# Shaping a minibinder against a HigB family toxin

A lysine on a beta strand is the landmark of this site, offering a binder both a long hydrocarbon stem and a charged tip. It belongs to the target, a type II toxin-antitoxin system HigB family toxin from Solidesulfovibrio.

Target sequence: MRVVSKRTLATFWTTHPQAAGPLAAWHDAISSREWKNLAELRQLSRTVDYVGGDRFVFNIAGNKFRLIVKIDFRSQLAFVRFIGTHKEYDGIDNVSSV

Starting binder, a minibinder of 88 residues: QDPRRLLSAFEAALERLLSQSPSSEGAELIEIIIEMAREAERSDYTRRNLEKLLEILEFMEEVLDEDGEAELVEIIRSMKRILRAMLQ

Co-folded model of the target and the binder:
Amino acid sequence: MRVVSKRTLATFWTTHPQAAGPLAAWHDAISSREWKNLAELRQLSRTVDYVGGDRFVFNIAGNKFRLIVKIDFRSQLAFVRFIGTHKEYDGIDNVSSV
Amino acid sequence: QDPRRLLSAFEAALERLLSQSPSSEGAELIEIIIEMAREAERSDYTRRNLEKLLEILEFMEEVLDEDGEAELVEIIRSMKRILRAMLQ
């Protein structure tokens, strides 16, 4: 699955070093194969949650960070829509439309 | 009237937009479209590669429309029309 973009993740972990290892590992895992649906994504991350609007929320480094990606399983593209702390995530008005 | 020439013209239009320093996400989206269009060209426009390009364009149109990228959306819509005609 292709992530748009790793640069967005790398920019975040430059200012949040605690996220660097976990985000790089997530990126490597998601990029290593194709994923057909949410059930397959849960094999990578048991806590991944669908929040509507094709958006999926991943926990990164336990509960420290939240990653929201918009995923199209047909084209195997994942668009990074949000990466931040759990507090910043809690401040999002509508997670299905970020 | 040659759909292959029309696709090449849209690739050139996307390359010009890329050179105008779009956002980091916009630039990456444009690069993906150009890569897939070139892959379709290198394969002599096989059905599999045209279908893959059409799927990518459908999703990117949705993302770019949500982001208000009207010029890119119109280019993508024009490319989709050409691809659908080629797939008939």

Nothing was measured: every structure and every effect on binding described here is a computed prediction.

That lysine, Lys70, lay near the target's Leu77 and Phe79, with Val4 and several arginines also on the surface. The binder met this face with helices 2 and 3. Each step mutated the best design so far and was judged against it.

## The two contact helices and their periphery

Step 1 combined E28D, E35R and F59W, and the predicted effect on binding was a large reduction. The binder's Glu28 had hydrogen-bonded to the target's Ser5, Glu35 had paired with Arg2, and Phe59 had rested against Lys70, Ile71, Asp72 and Leu77. The mutant could not be placed reliably, and no single mutation could be blamed.

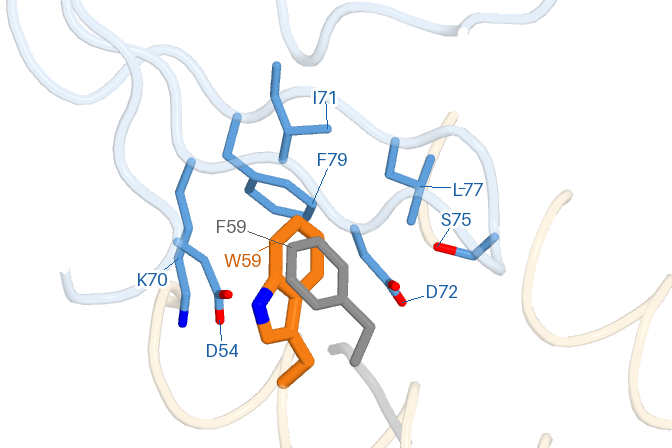
F59W, with the old side chain gray, the new one orange and target residues, including Lys70, Asp72 and Leu77, blue. Throughout, dashed lines are the polar contacts of just the one model drawn; the description keeps to bonds found in a majority of the models.

With R77K, in step 2, predicted affinity was retained. This position on the binder's helix 4 had no lasting contact with the target as either arginine or lysine, which probably explains the indifference. The starting design stayed.

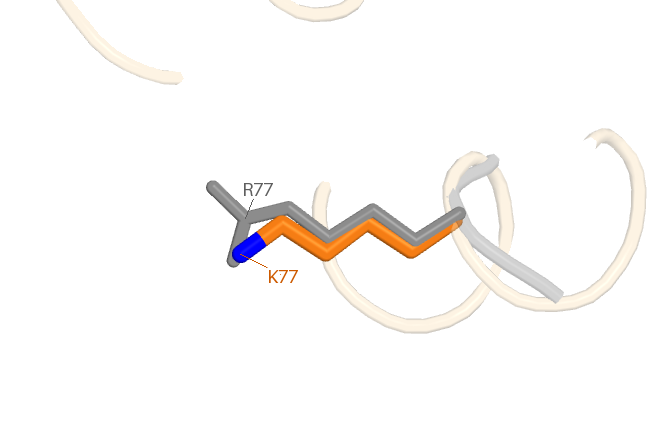
R77K, with no target residue close enough to be drawn.

Step 3 introduced E25V, E35R and E58D, which reduced predicted binding. Position 25 lost a faint contact with the target. The binder's Arg35 put a positive charge beside the target's Arg2, replacing a salt bridge, and the shorter Asp58 no longer paired with the target's Arg74. Either electrostatic change could have contributed.

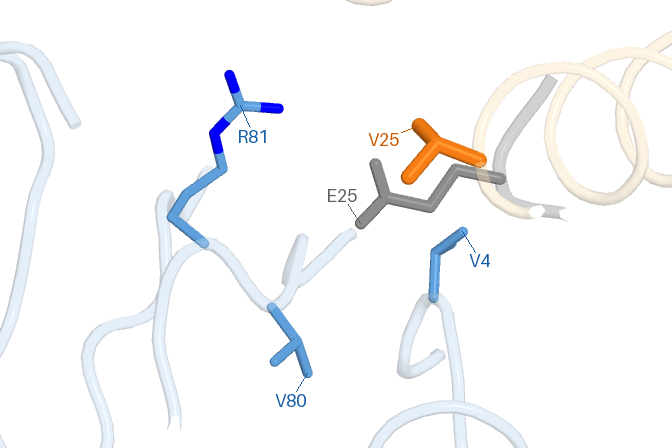
E25V beside the target's Val4, Val80 and Arg81.

Under Q1N, S24D and E39K, in step 4, modelled binding was preserved. Binder positions 1 and 39 stayed clear of the target, and Asp24 only grazed its Arg7, as serine had. An acid merely near an arginine seemed to offer little, and the mutations were not kept.

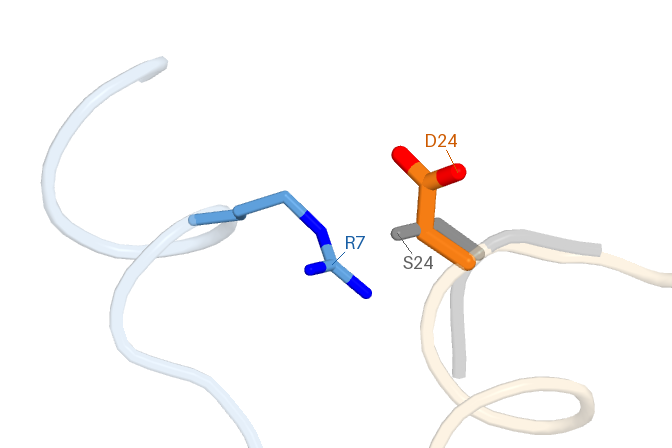
S24D near the target's Arg7.

## The surface around Arg2

Step 5, with I32E, E55A and E58M, left a binder predicted to be weaker. The binder's Glu32 formed a salt bridge with the target's Arg2, where isoleucine had simply leaned against it, but Glu35 lost its own bridge to that arginine. On helix 3, Ala55 and Met58 gave up the contacts with the target's Arg74. The new ion pair thus appeared to be a swap, accompanied by losses elsewhere.

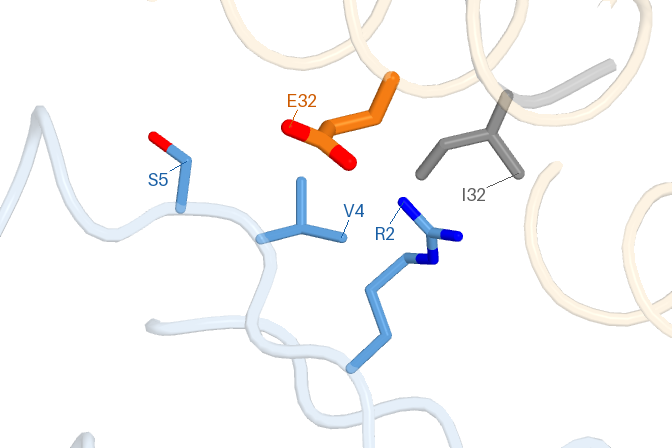
I32E with the target's Arg2, Val4 and Ser5.

In step 6, the computed effect of I32V, E35Y and E66M was a steep drop in binding. No dependable complex emerged. The mutations removed the binder's Glu35, partner of the target's Arg2, and Glu66, partner of Arg55 and Lys70. Stripping acids from both helices was a plausible cause on so basic a surface.

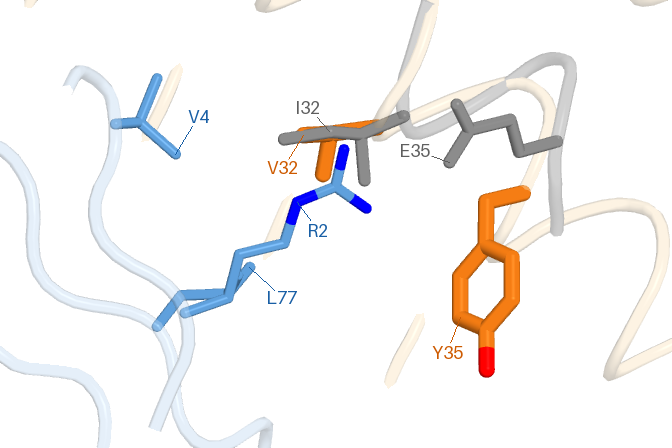
I32V and E35Y near the target's Arg2, Val4 and Leu77.

## Lys70, Ser5 and their neighbours

Step 7 made E62D, and predicted affinity held steady. The binder's Asp62 no longer lay along the target's Lys70 but kept the salt bridge, and it remained near the like-charged Asp54. Charge seemed to matter more than length here. Glu62 stayed in place.

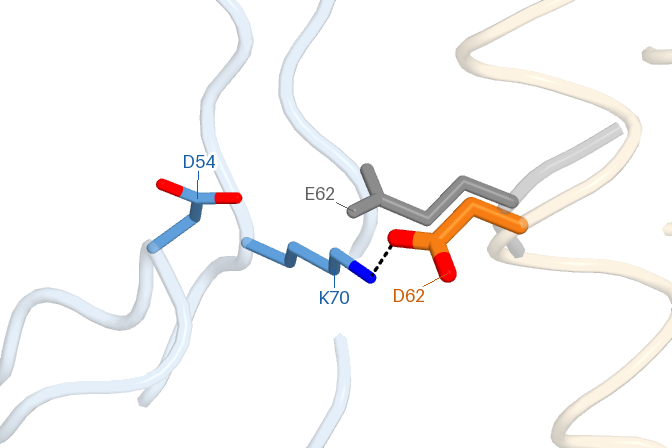
E62D with the target's Asp54 and Lys70.

In step 8, E28Q lowered the binder's predicted affinity. Glu28 had touched the target's Val4 and hydrogen-bonded to Ser5, whereas glutamine only rested against Ser5. The binder's Glu62 also lost its close fit against Lys70. An amide can form hydrogen bonds too, so the loss may have reflected its placement in this particular design.

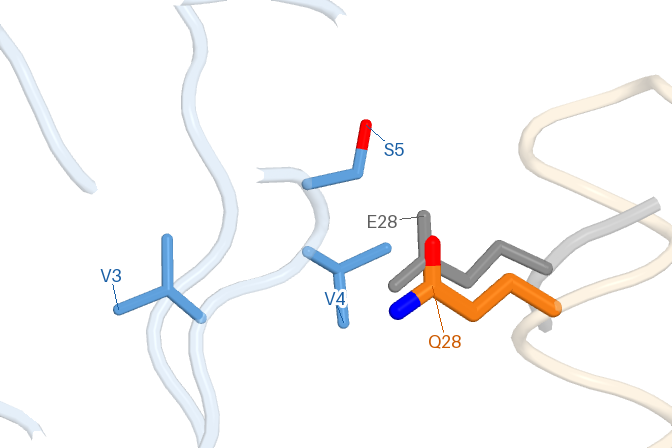
E28Q beside the target's Val3, Val4 and Ser5.

Under E62Y, in step 9, predicted binding was severely impaired, and the binder had no trustworthy position on the target. Unlike aspartate, tyrosine removed the charge that paired with the target's Lys70 and added a bulky ring. Either change might have been responsible.

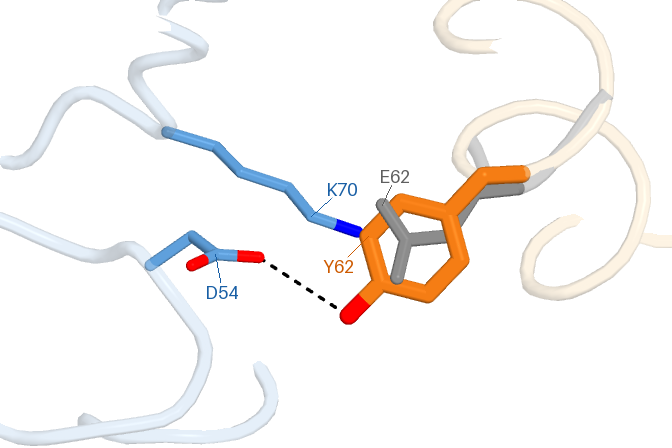
E62Y near the target's Asp54 and Lys70.

F59Q, in step 10, left a far weaker binder in the prediction, again without a credible docked arrangement. The binder's Phe59 had covered the target's surface from Lys70 to Leu77. A flexible, polar glutamine presumably could not replace that broad nonpolar face.

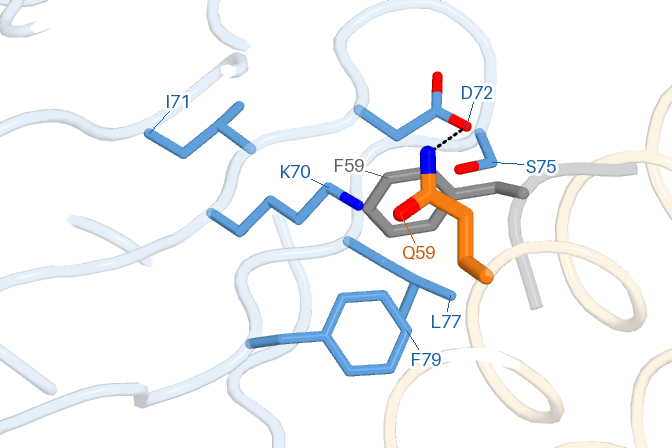
F59Q among the target's Lys70, Ile71, Asp72, Leu77 and Phe79.

Step 11 joined I32A, E55D and F59Y, and the expected effect on binding was a large reduction. The mutations shortened the binder's side chains facing the target's Arg2 and Arg74 and added a hydroxyl to the ring near Lys70. The resulting complex was too uncertain to interpret, so the starting design remained the best design so far.

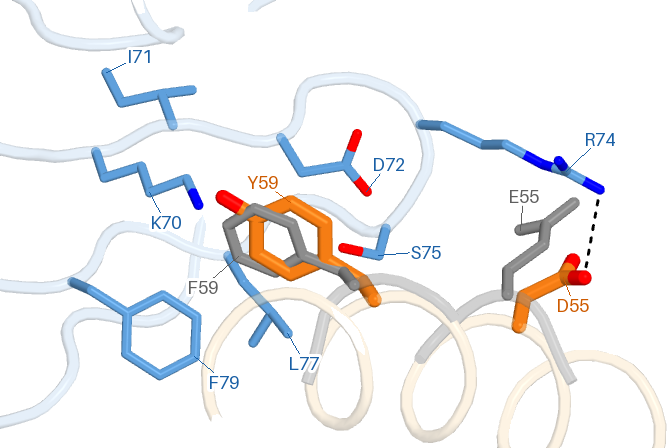
F59Y and E55D with the target's Lys70, Asp72, Arg74 and Leu77.

## From Arg7 across the strand face

With E28D, L29V and I32V, in step 12, predicted affinity improved. The binder's Asp28 left the target's Val4 but kept the Ser5 hydrogen bond and added a salt bridge to Arg7. Val29 still touched the target's Phe79, and Val32 its Arg2. Elsewhere, the binder's Glu25 paired with Arg81 and Glu31 with Arg7.

The shorter side chains may have let helix 2 settle differently, although none was tested alone. All three were carried forward. E28D and I32V had each appeared in an earlier losing combination, a reminder that a group's outcome does not judge its members.

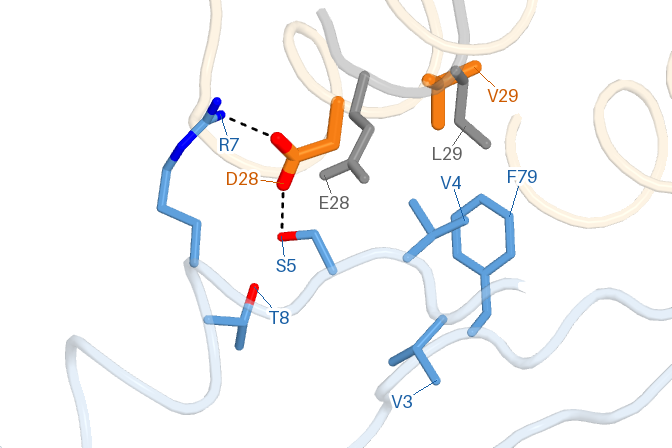
E28D and L29V with the target's Val4, Ser5, Arg7 and Phe79.

Step 13 tried F59W alone, and it sharply reduced modelled binding. Tryptophan kept the ring's contacts with the target's Lys70, Asp72, Leu77 and Phe79, and also touched Ile71. However, the binder's Glu58 lost its bridge to Arg74, and its Met60 came away from Leu77. The larger ring probably disturbed the seating of helix 3.

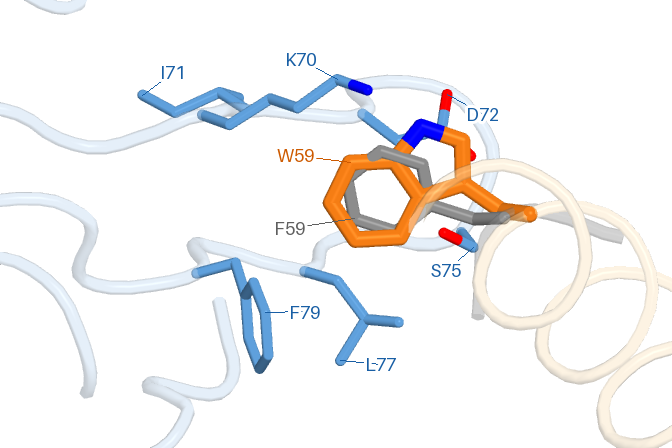
F59W among the target's Lys70, Ile71, Asp72, Leu77 and Phe79.

Under M36E, in step 14, predicted binding improved. The binder's Met36 had only brushed the target's Arg2, while glutamate formed a salt bridge with it. Unlike Glu32 in step 5, this acid joined Glu35 without displacing it, which likely helped. The binder's Asp28 and Val32 also gained contact with the target's Val4. M36E was kept.

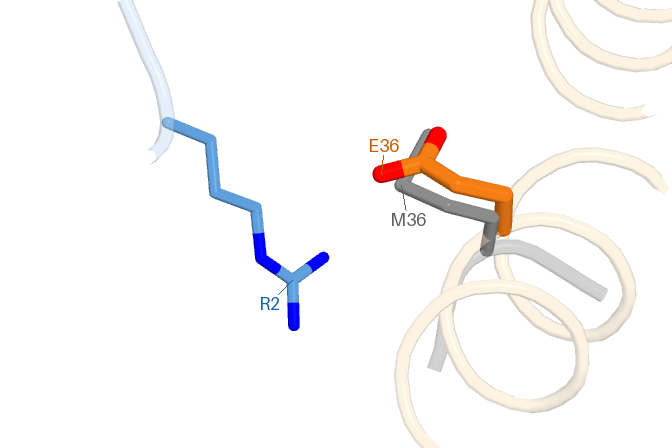
M36E beside the target's Arg2.

## Around Phe79

Step 15, with E35D, F59L and E62D, left a binder predicted to be much weaker. Both aspartates kept their salt bridges, to the target's Arg2 and Lys70, but the binder's Leu59 lost touch with Lys70, Ile71 and Leu77. Helix 2 gave up contacts with the target's Phe79, and new backbone hydrogen bonds to Arg7 did not compensate. Since E62D had been tolerated earlier, the missing ring was a likely culprit, though it was not isolated.

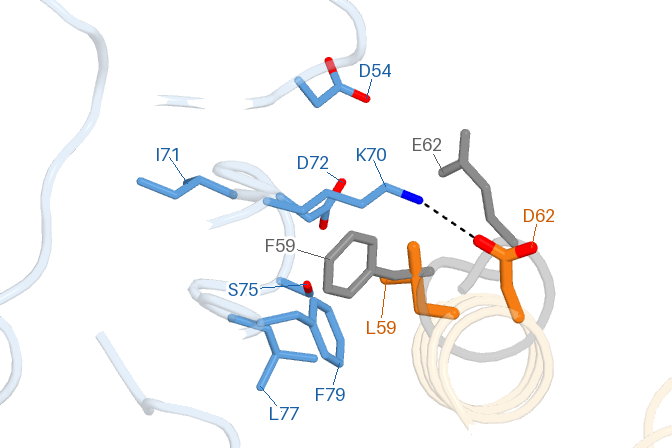
F59L and E62D with the target's Asp54, Lys70, Asp72, Leu77 and Phe79.

In step 16, the predicted effect of E25V was an improvement. Valine gave up the salt bridge to the target's Arg81 but stayed against Phe79, which the binder's Asp28 now touched too. A compact nonpolar group may have suited that aromatic ring better than a carboxylate did. The mutation had been part of the losing set in step 3, before helix 2 was remodelled, and this time it was carried forward.

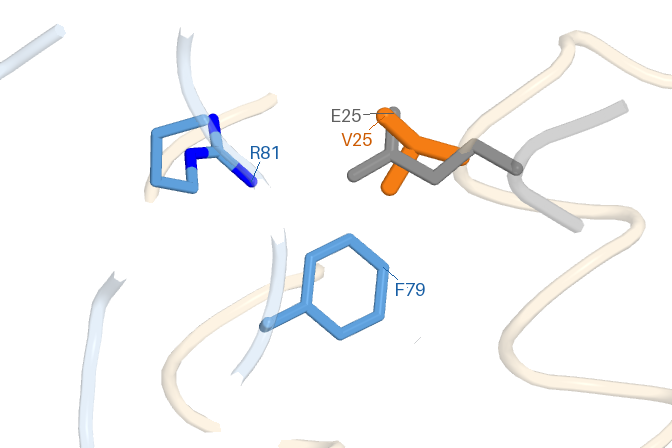
E25V with the target's Phe79 and Arg81.

With D28Q, in step 17, computed affinity was retained. The binder's Gln28 lost the target's Arg7 and Val4, but hydrogen-bonded to Ser5, including its backbone, and to Thr8. These bonds, absent from glutamine in step 8, may have offset the lost salt bridge. Asp28 stayed.

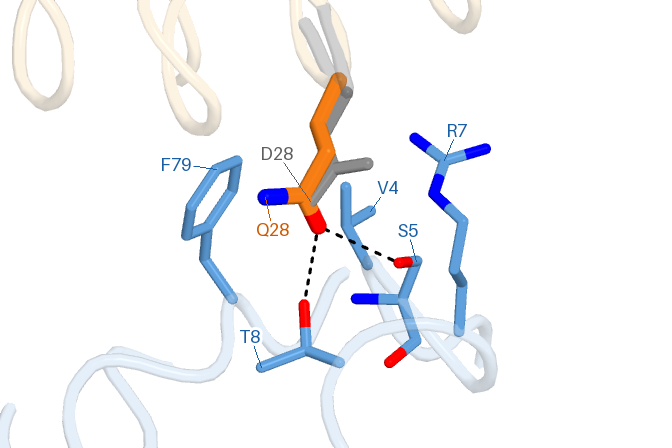
D28Q with the target's Ser5, Arg7, Thr8 and Phe79.

In step 18, V63L greatly reduced predicted binding. Like valine, leucine touched the target's Lys70 and Phe79, and it also reached Arg81. Yet the binder's Glu66 lost its bridges to Arg55 and Lys70, and Glu58 its bridge to Arg74. As with tryptophan at position 59, extra bulk seemed to pull helix 3 away from its charged partners.

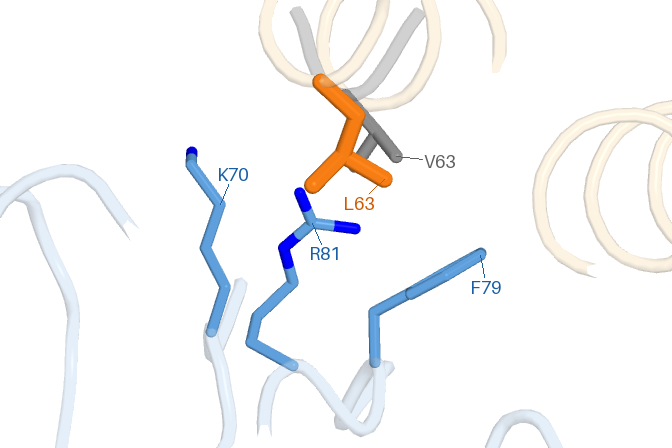
V63L with the target's Lys70, Phe79 and Arg81.

## What the target wants from a binder

The best design overall came from step 16 and carried E25V, E28D, L29V, I32V and M36E, all on helix 2. It was predicted to bind far better than the starting design, with a confidently modelled interface.

Final binder sequence: QDPRRLLSAFEAALERLLSQSPSSVGADVIEVIIEEAREAERSDYTRRNLEKLLEILEFMEEVLDEDGEAELVEIIRSMKRILRAMLQ

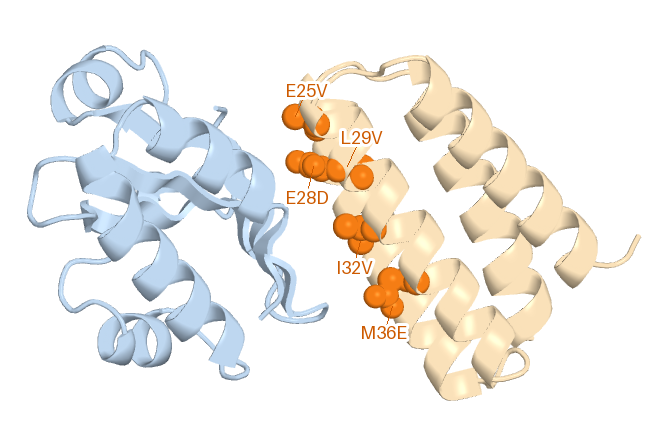
The whole final complex, with the target pale blue, the binder pale orange and side chains that differ from the start as orange spheres.

The predictions favored a closely fitted nonpolar core. On the binder's helix 3, that meant phenylalanine at 59 and valine at 63, covering the target's Lys70, Leu77 and Phe79. On helix 2, it meant valines at 25 and 29 against Phe79 and at 32 against Arg2 and Val4, though the latter two were supported only as part of a group.

Around that core, the predictions favored acids on the binder: 35 and 36 for the target's Arg2, 31 for Arg7, 58 for Arg74, 62 for Lys70, 66 for Arg55 and Lys70, and 67 for Arg81. Position 28 appeared to need a hydrogen bond to Ser5, supplied about equally well by aspartate or glutamine once helix 2 had been remodelled.

They argued against extra bulk at binder positions 59 and 63, glutamine at 59, tyrosine at 62 and, less directly, a positive charge facing the target's Arg2. A new contact tended to be a poor bargain when it cost the surrounding salt bridges.